Side-chain replacements in a nanobody against archaeal translation initiation factor 2 subunit beta

The nanobody covers a surface of archaeal translation initiation factor 2 subunit beta made of short helical stretches, strands and adjoining loops, where charged side chains lie among nonpolar ones. All structures and effects described here come from computation and have not been checked by experiment.

Target sequence: MANYEDLLNSAYEKVKQIDTSGERFEIPKIQGHFEGRKTILTNFFQVASHIRRDPEHFQKFILKELAASGQREGERLVLNIKVPSAKINPKIEQYVKEFVLCKECGKPDTELVKDERLTFINCLACGAKHSVRSKI

Starting nanobody: EVQLVESGGGLVQAGESLRLSCAASGSISGINQMGWYRQPPGKQREGVAAIYIDGQTIYAESVKGRFAISKANAKNTVYLQMNSLRPEDTAVYYCKVIKHLERYWGQGTQVTVSS

Structure prediction before any mutation:
């Protein structure tokens, strides 16, 4: 059972760490609502920035996984189907596991780069380099 | 294409500081990450620090607390402040940017730290 000092230290750690490393990594939950037969994702591109990836690559993956078409409208992504956030968030987690996290150490301190016909995750924390699929 | 111009390398003694800079020019739209790699003598190129488009920074464990990466967005320039330098920090330092999924390198600048 956590006491007051443990709760303070946990909150302090959450606030302190954002600007010194990638160790405080959280996947934001997608936010959205329905408009008619469409889904409006209001923070999709903020999620792309937080998970450290090219928004076009991320969008292509998510649309394919949902079997949906959609388009960017300003800061929002508009899907041409009704999809609750509960079905989208697992797809975002899948993207992060596949394209963001280091396969060796699990840290998100990575870059995603294409080199000729291959695509790689390079990890700055442990130095590992792993190929991932190029086609999305 | 992206072109990268590095400066600030040199010879220093252990414990001293250097500041590297790298200016990006050309077709810079779509850059989502800038950073620094280094190649120590006889070793492979290794990552040092990176800064993402939203300002998040990452560092190799060997440089945490000593090096700081920062970015001047108006100038498309990334900096590496290297404090408390050690002989093992001796390397050719390369600026790197990632535009979409493509990686671009600078020419490299030598940093030599003597004991």
């Amino acid at each position: 059972m956590a006491n007051y000092e443990d709760l303070l230290n946990s909150a302090y750690e959450k606030v302190k760490q954002i600007d010194t490393s990638g160790e405080r990594f959280e996947i934001p939950k997608i936010q959205g609502h329905f408009e008619g037969r469409k889904t409006i994702l209001t923070n999709f591109f903020q999620v792309a920035s937080h998970i450290r990836r090219d928004p076009e690559h991320f969008q292509k993956f998510i649309l394919k996984e949902l079997a949906a078409s959609g388009q960017r409208e300003g800061e929002r992504l508009v899907l041409n189907i009704k999809v609750p956030s509960a079905k989208i968030n697992p797809k975002i987690e899948q993207y992060v596991k596949e394209f963001v996290l280091c396969k060796e150490c699990g840290k998100p301190d990575t870059e995603l780069v294409k080199d000729e016909r291959l695509t790689f995750i390079n990890c700055l924390a442990c130095g590992a380099k792993h190929s991932v699929r190029s086609k999305i | 294409e992206v072109q990268l111009v590095e400066s600030g390398g040199g010879l220093v003694q252990a414990g001293e500081s250097l500041r590297l800079s790298c200016a990006a020019s050309g077709s810079i739209s779509g850059i989502n990450q800038m950073g620094w790699y280094r190649q120590p003598p006889g070793k492979q190129r290794e990552g040092v620090a990176a800064i993402y488009i939203d300002g998040q920074t990452i560092y190799a464990e060997s440089v945490k607390g000593r090096f700081a990466i920062s970015k001047a967005n108006a100038k498309n320039t990334v900096y590496l402040q290297m404090n408390s330098l050690r002989p093992e920090d001796t390397a050719v330092y390369y600026c790197k940017v990632i535009k979409h999924l493509e990686r671009y390198w600078g020419q490299g600048t030598q940093v030599t730290v003597s004991s």

Both chains are numbered sequentially, without an antibody numbering scheme. Initially, the binder's Gln33, Tyr37, Lys96 and Arg103 converge on target Glu111. CDR2 lies against target Ser49, His50, Arg52, Asp109 and Leu124, while CDR3 reaches target Asp54, His57 and the strand running to Lys114. Each mutant is built on and compared with the current lead, at first the starting nanobody.

I58N + L101V is predicted to be severely damaging. In CDR2, Asn58 keeps isoleucine's contact with target Asp109 but loses Leu124. In CDR3, Val101 retains the backbone hydrogen bond to target Lys114 but no longer reaches Asp54 or His57. Reduced nonpolar packing at either site could be responsible.

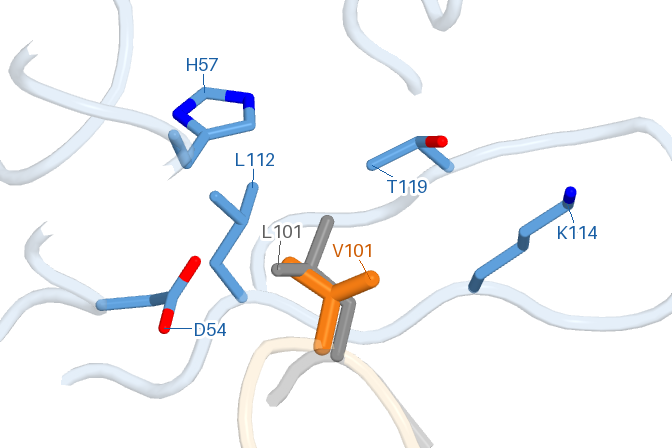
L101V near target Asp54, His57, Leu112 and Lys114, with the old side chain gray, the new one orange and target residues blue. In every panel, a dashed line is a polar contact in that particular model; the text counts only contacts that most of the models share.

With Q33K + I58M, predicted affinity decreases sharply. Lys33 in CDR1 turns a hydrogen bond with target Glu111 into a salt bridge, and Met58 still touches target Asp109 and Leu124. The pose shifts, but these seemingly suitable contacts do not explain the loss.

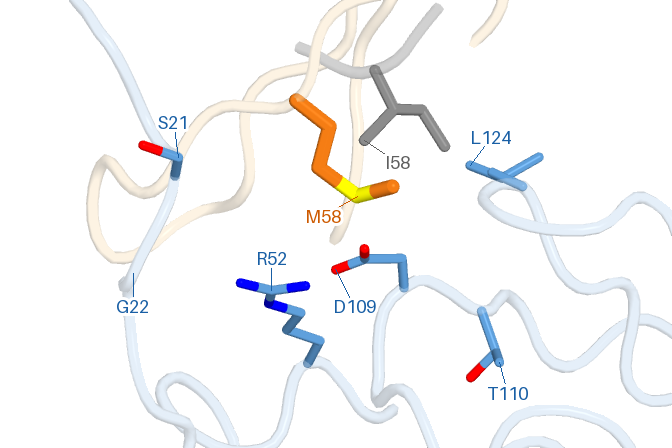
I58M beside target Arg52, Asp109 and Leu124.

E102I is predicted to be tolerated, with no clear gain. The CDR3 glutamate has no persistent target contact, and isoleucine only grazes target Lys114, while binder Gln33 loses its hydrogen bond to Glu111. The current lead is unchanged.

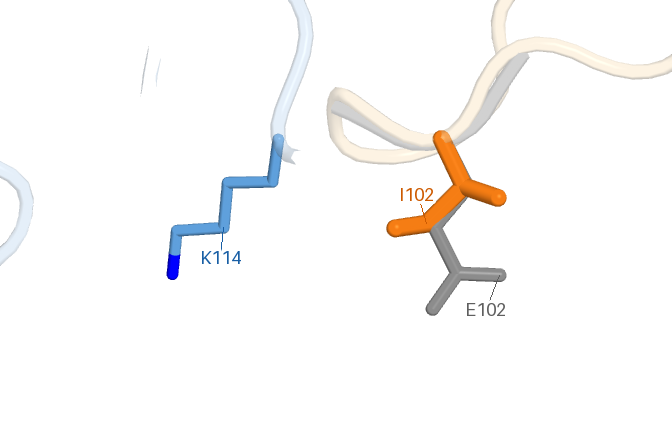
E102I beside target Lys114.

Predicted affinity increases with D54N, which becomes the current lead. This CDR2 residue rests against target Ser49 both before and after, so no new contact accounts for the gain. Asparagine keeps the shape of aspartate without its charge, which may make it less costly to shield from water.

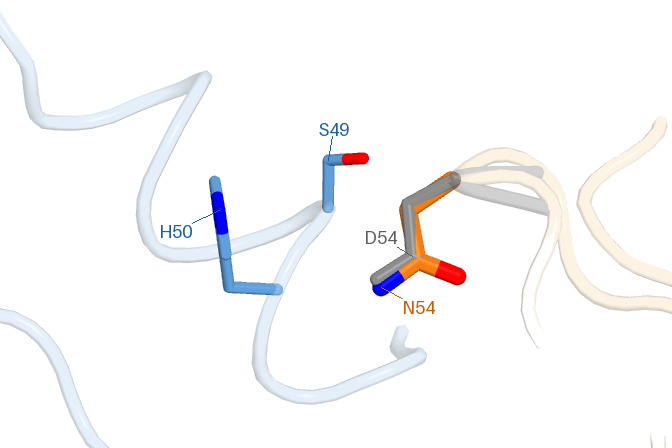
D54N near target Ser49 and His50, with the old binder superimposed on the new pose.

Y52V + G55I causes a large decrease in predicted affinity. Binder Tyr52 normally lies against target Arg52 and hydrogen-bonds to the Thr110 backbone, whereas Gly55 has no stable contact. The mutant cannot be placed reliably, so its contacts are unknown. Losing the ring or the flexible glycine might disturb CDR2.

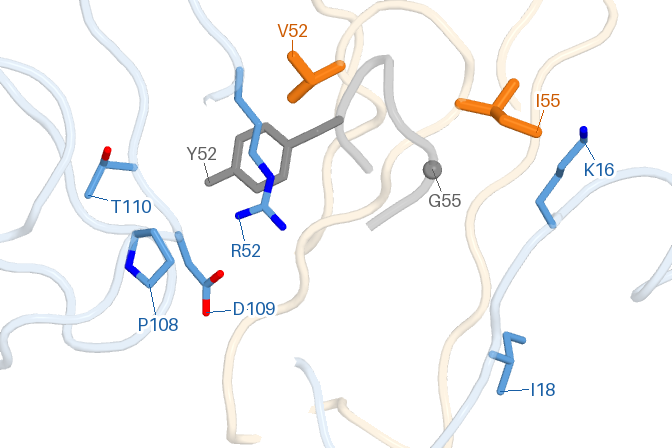
Y52V + G55I with target Arg52, Asp109 and Thr110.

Q33E + R103K is predicted to be damaging. Glu33 puts a negative charge beside target Glu111 in place of a hydrogen bond, and Lys103 keeps arginine's contact with target Val113 but not its salt bridge to Glu111. The pose moves, and new contacts, including a salt bridge from binder Glu61 to target Lys107, apparently cannot offset the poorer charge match.

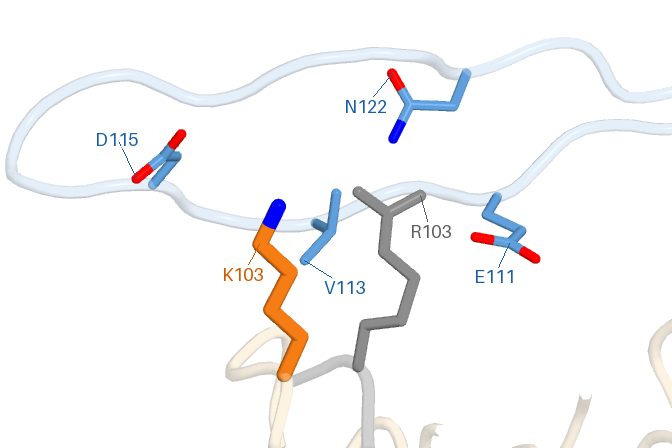
R103K near target Glu111 and Val113.

For N54H + L101Q, predicted affinity decreases. His54 touches target Ser49 as asparagine does. Gln101 preserves leucine's contacts along the target strand and with His57, and hydrogen-bonds to target Asp54, in a shifted pose. Partly burying a polar amide may cost more than that bond returns, although the histidine could also contribute.

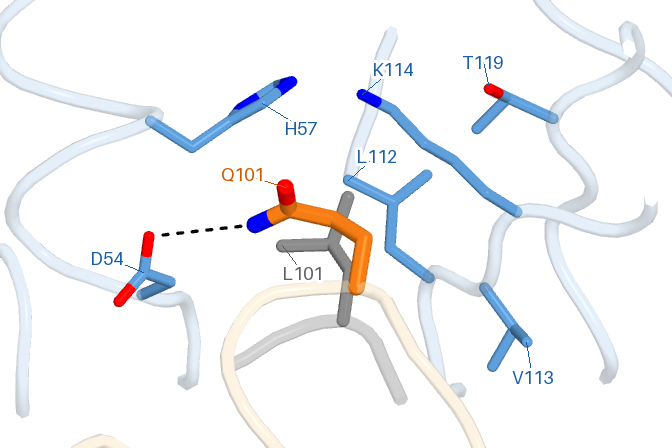
L101Q among target Asp54, His57, Leu112, Val113 and Lys114.

Y52S alone is predicted to be damaging. Serine gives up tyrosine's contacts with target Arg52 and Thr110 and instead hydrogen-bonds to the Ser49 backbone as the binder repositions. A small hydroxyl side chain probably cannot replace the broad face that an aromatic ring offers to arginine.

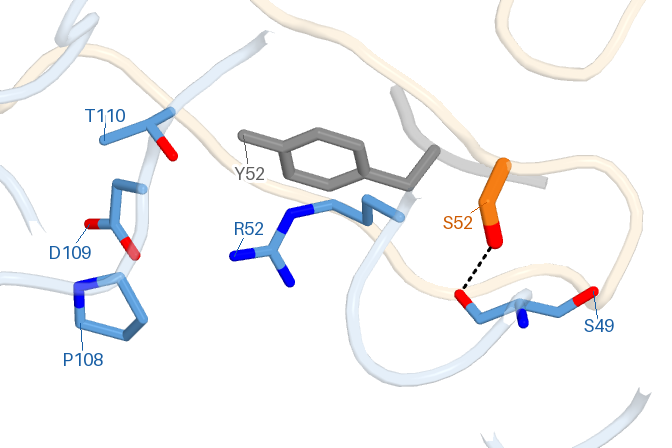
Y52S near target Ser49, Arg52 and Thr110.

L101E also lowers predicted affinity. Glutamate keeps the contacts with target His57, Leu112 and Lys114, but brings its charge close to target Asp54, against which binder His100 no longer packs. Repulsion between the carboxylates is a likely cause.

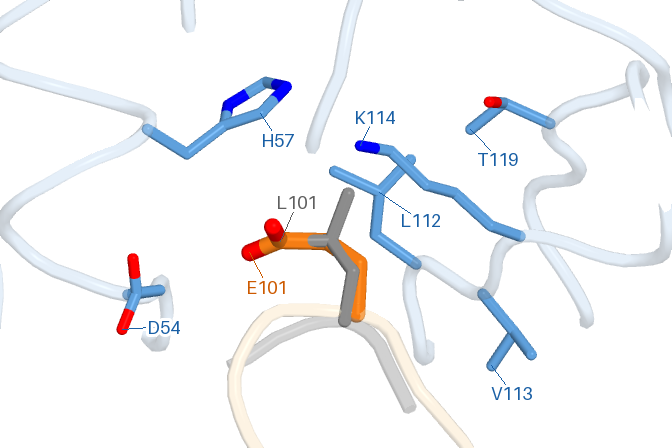
L101E near target Asp54, His57, Leu112 and Lys114.

N32L + Q33N is predicted to be advantageous, and both replacements enter the current lead. In CDR1, Asn32 only brushes target Asp54, whereas leucine rests against target Arg53, plausibly along its aliphatic stem. The shorter Asn33 keeps the hydrogen bond to Glu111. As the pose adjusts, binder Gln56 gains hydrogen bonds to the backbone of target Ser49 and His50 and packs against Arg52. Neither replacement can be credited separately.

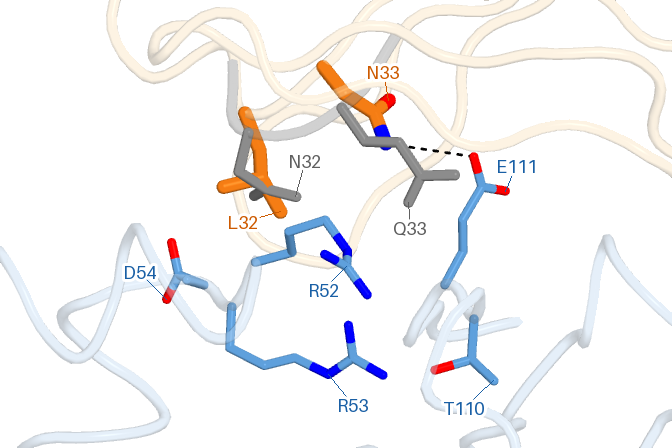
N32L + Q33N with target Arg53, Asp54 and Glu111.

Predicted affinity decreases for I28T + L101E. Position 28 in CDR1 has no lasting target contact with either side chain. Glu101 again approaches target Asp54, and binder Gln56 loses its bond to the Ser49 backbone. The result agrees with the earlier effect of L101E alone.

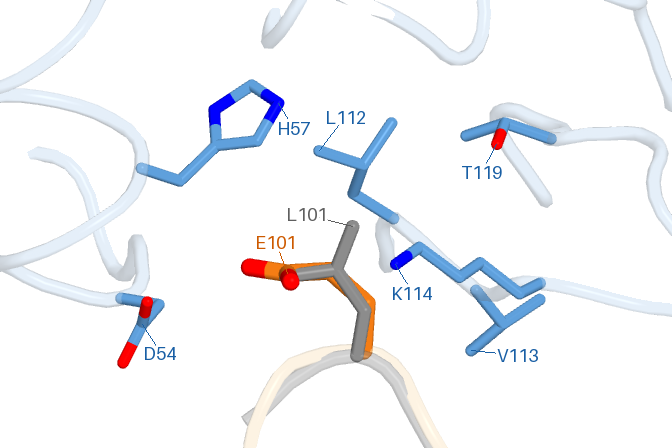
L101E with target Asp54, His57 and Lys114.

E102I + R103M increases predicted affinity and becomes the current lead. Ile102 packs against target Lys114, which the glutamate hardly reaches, and Met103 takes over the contact with target Val113. Arg103 has already lost its salt bridge in the preceding lead, so a nonpolar chain may fit here at little cost. Binder His100 gives up its hydrogen bond to target Asp54. Since E102I alone was neutral in an earlier background, the gain may depend on methionine or on the pairing.

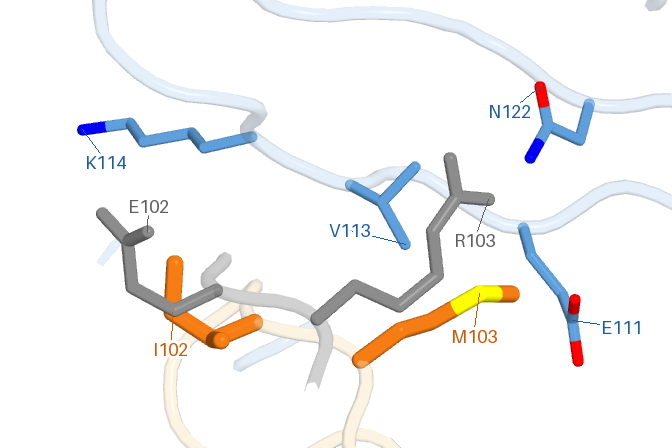
E102I + R103M beside target Glu111, Val113 and Lys114.

L101I is predicted to be tolerated but offers no clear advantage, so leucine stays. Isoleucine keeps the backbone bond and packing with target Lys114 while losing His57 and Leu112. New hydrogen bonds, from binder Tyr37 to target Asn122 and from binder His100 to target Asp54, may compensate.

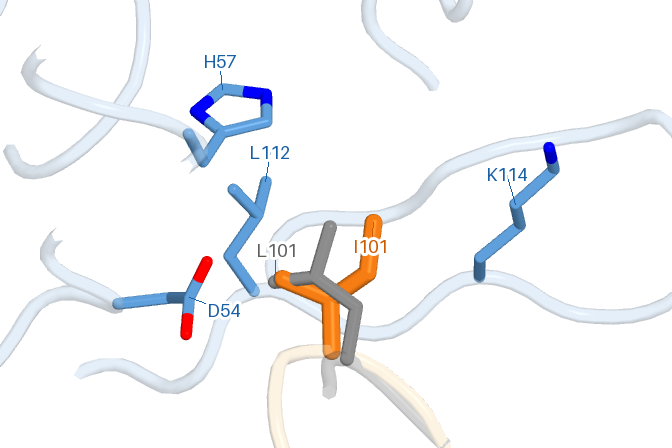
L101I near target His57, Leu112 and Lys114.

G55E + I58V is predicted to be damaging. Position 55 remains without a regular target contact, and Val58 touches target Arg52, Asp109 and Leu124 just as isoleucine does. Binder Asn33 loses its hydrogen bond to Glu111, but the local contacts do not show which replacement is responsible.

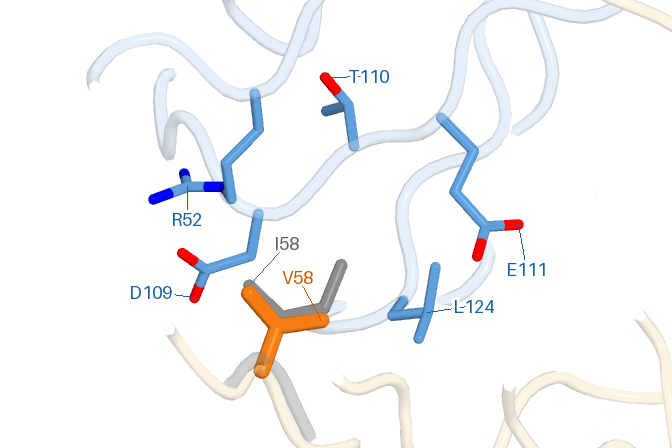
I58V near target Arg52, Asp109 and Leu124.

With L32W + T57A, predicted affinity falls steeply. Tryptophan extends leucine's contact with target Arg53 to Arg52 and Asp54, and binder Tyr52 and Ile58 gain contacts with Thr110. Position 57 stays off the interface. The added contacts leave the loss unexplained, though the bulky ring may fit poorly or Thr57 may support the shape of CDR2.

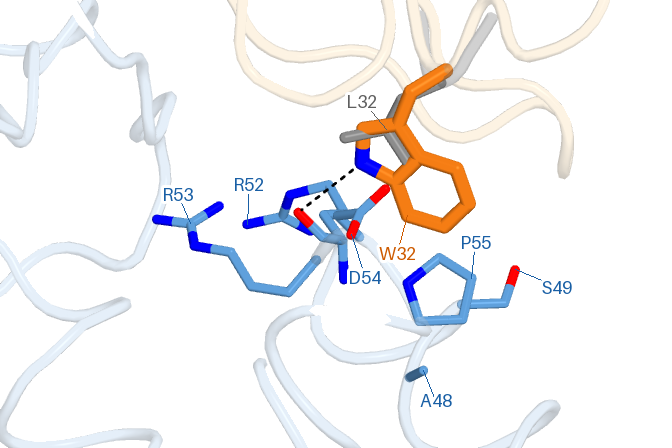
L32W against target Arg52, Arg53 and Asp54.

Q56A + I102N decreases predicted affinity. Alanine removes glutamine's hydrogen bonds to target Arg52 and to the backbone of Ser49 and His50, while Asn102 scarcely meets target Lys114. Both losses are plausible causes, and hydrogen bonds gained by binder Tyr52, Asn54 and His100 do not appear to make up for them.

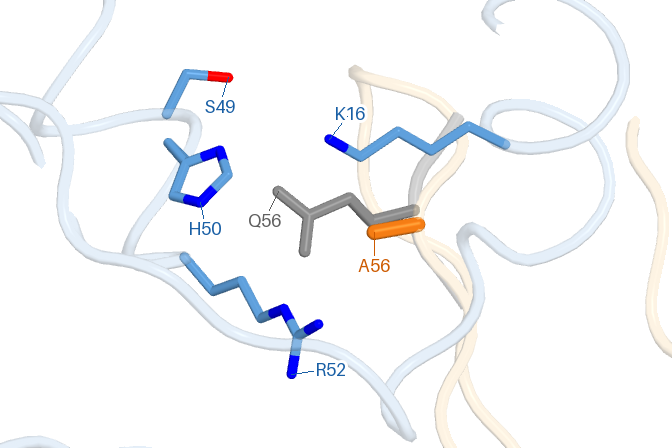
Q56A near target Ser49, His50 and Arg52.

L32E + Y52D is predicted to be strongly damaging. The original side chains lie against target Arg53 and Arg52, respectively, but neither acidic replacement holds a target contact. The pose changes, and binder Asn54 and Gln56 lose their bonds to the target backbone. These arginines seem to serve better as packing surfaces than as charge partners.

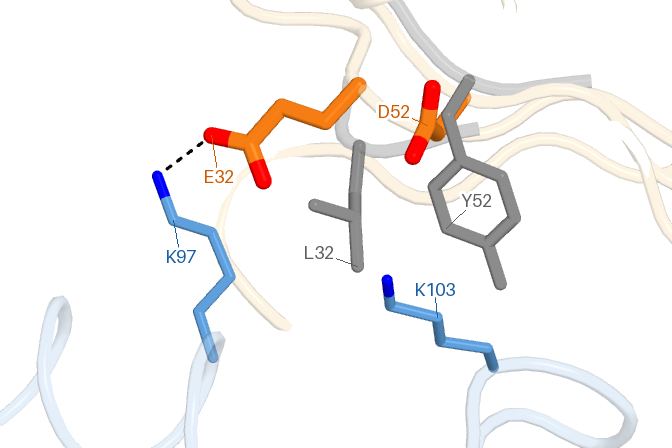
L32E + Y52D with target Lys97 and Lys103, the old binder superimposed on the new pose.

The best design overall carries N32L + Q33N + D54N + E102I + R103M. Its predicted affinity is far higher than that of the starting nanobody, and its interface is modelled with confidence.

Final nanobody: EVQLVESGGGLVQAGESLRLSCAASGSISGILNMGWYRQPPGKQREGVAAIYINGQTIYAESVKGRFAISKANAKNTVYLQMNSLRPEDTAVYYCKVIKHLIMYWGQGTQVTVSS

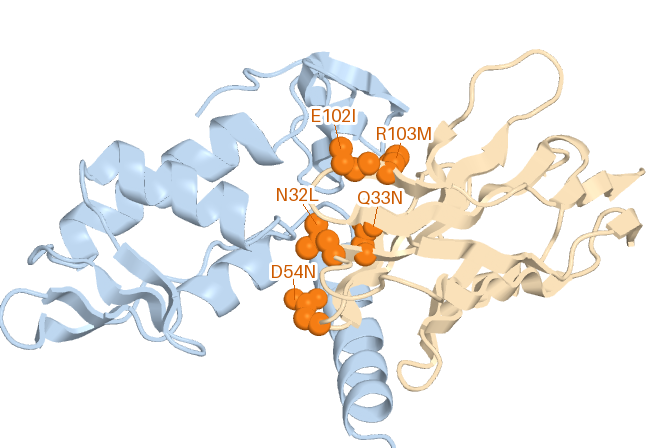
The final complex, with the target pale blue, the binder pale orange and side chains that differ from the start shown as orange spheres.

The predictions favor a binder that meets target Glu111 with neutral hydrogen-bond donors at positions 33 and 37 and a salt bridge from Lys96. Against target Arg52 and Arg53, they favor aromatic Tyr52 and medium-sized, nonpolar Leu32. The neutral amides of binder Asn54 and Gln56 suit the backbone around target Ser49 and His50. Binder Ile58 covers target Arg52, Asp109 and Leu124, and framework Glu61 pairs with target Lys107. Along the target strand from Glu111 to Lys114, the preferred CDR3 is nonpolar, with Ile98, leucine or isoleucine at 101, Ile102 and Met103, and keeps the backbone hydrogen bond from position 101 to Lys114.

The clearest things to avoid are a negative charge at binder positions 54 and 101 and a small side chain at 52. Charged residues at 33, tryptophan or glutamate at 32, and changes to Gly55, Gln56, Thr57 or Ile58 also accompany lower predicted affinity, although only in paired replacements, which leaves their individual effects uncertain.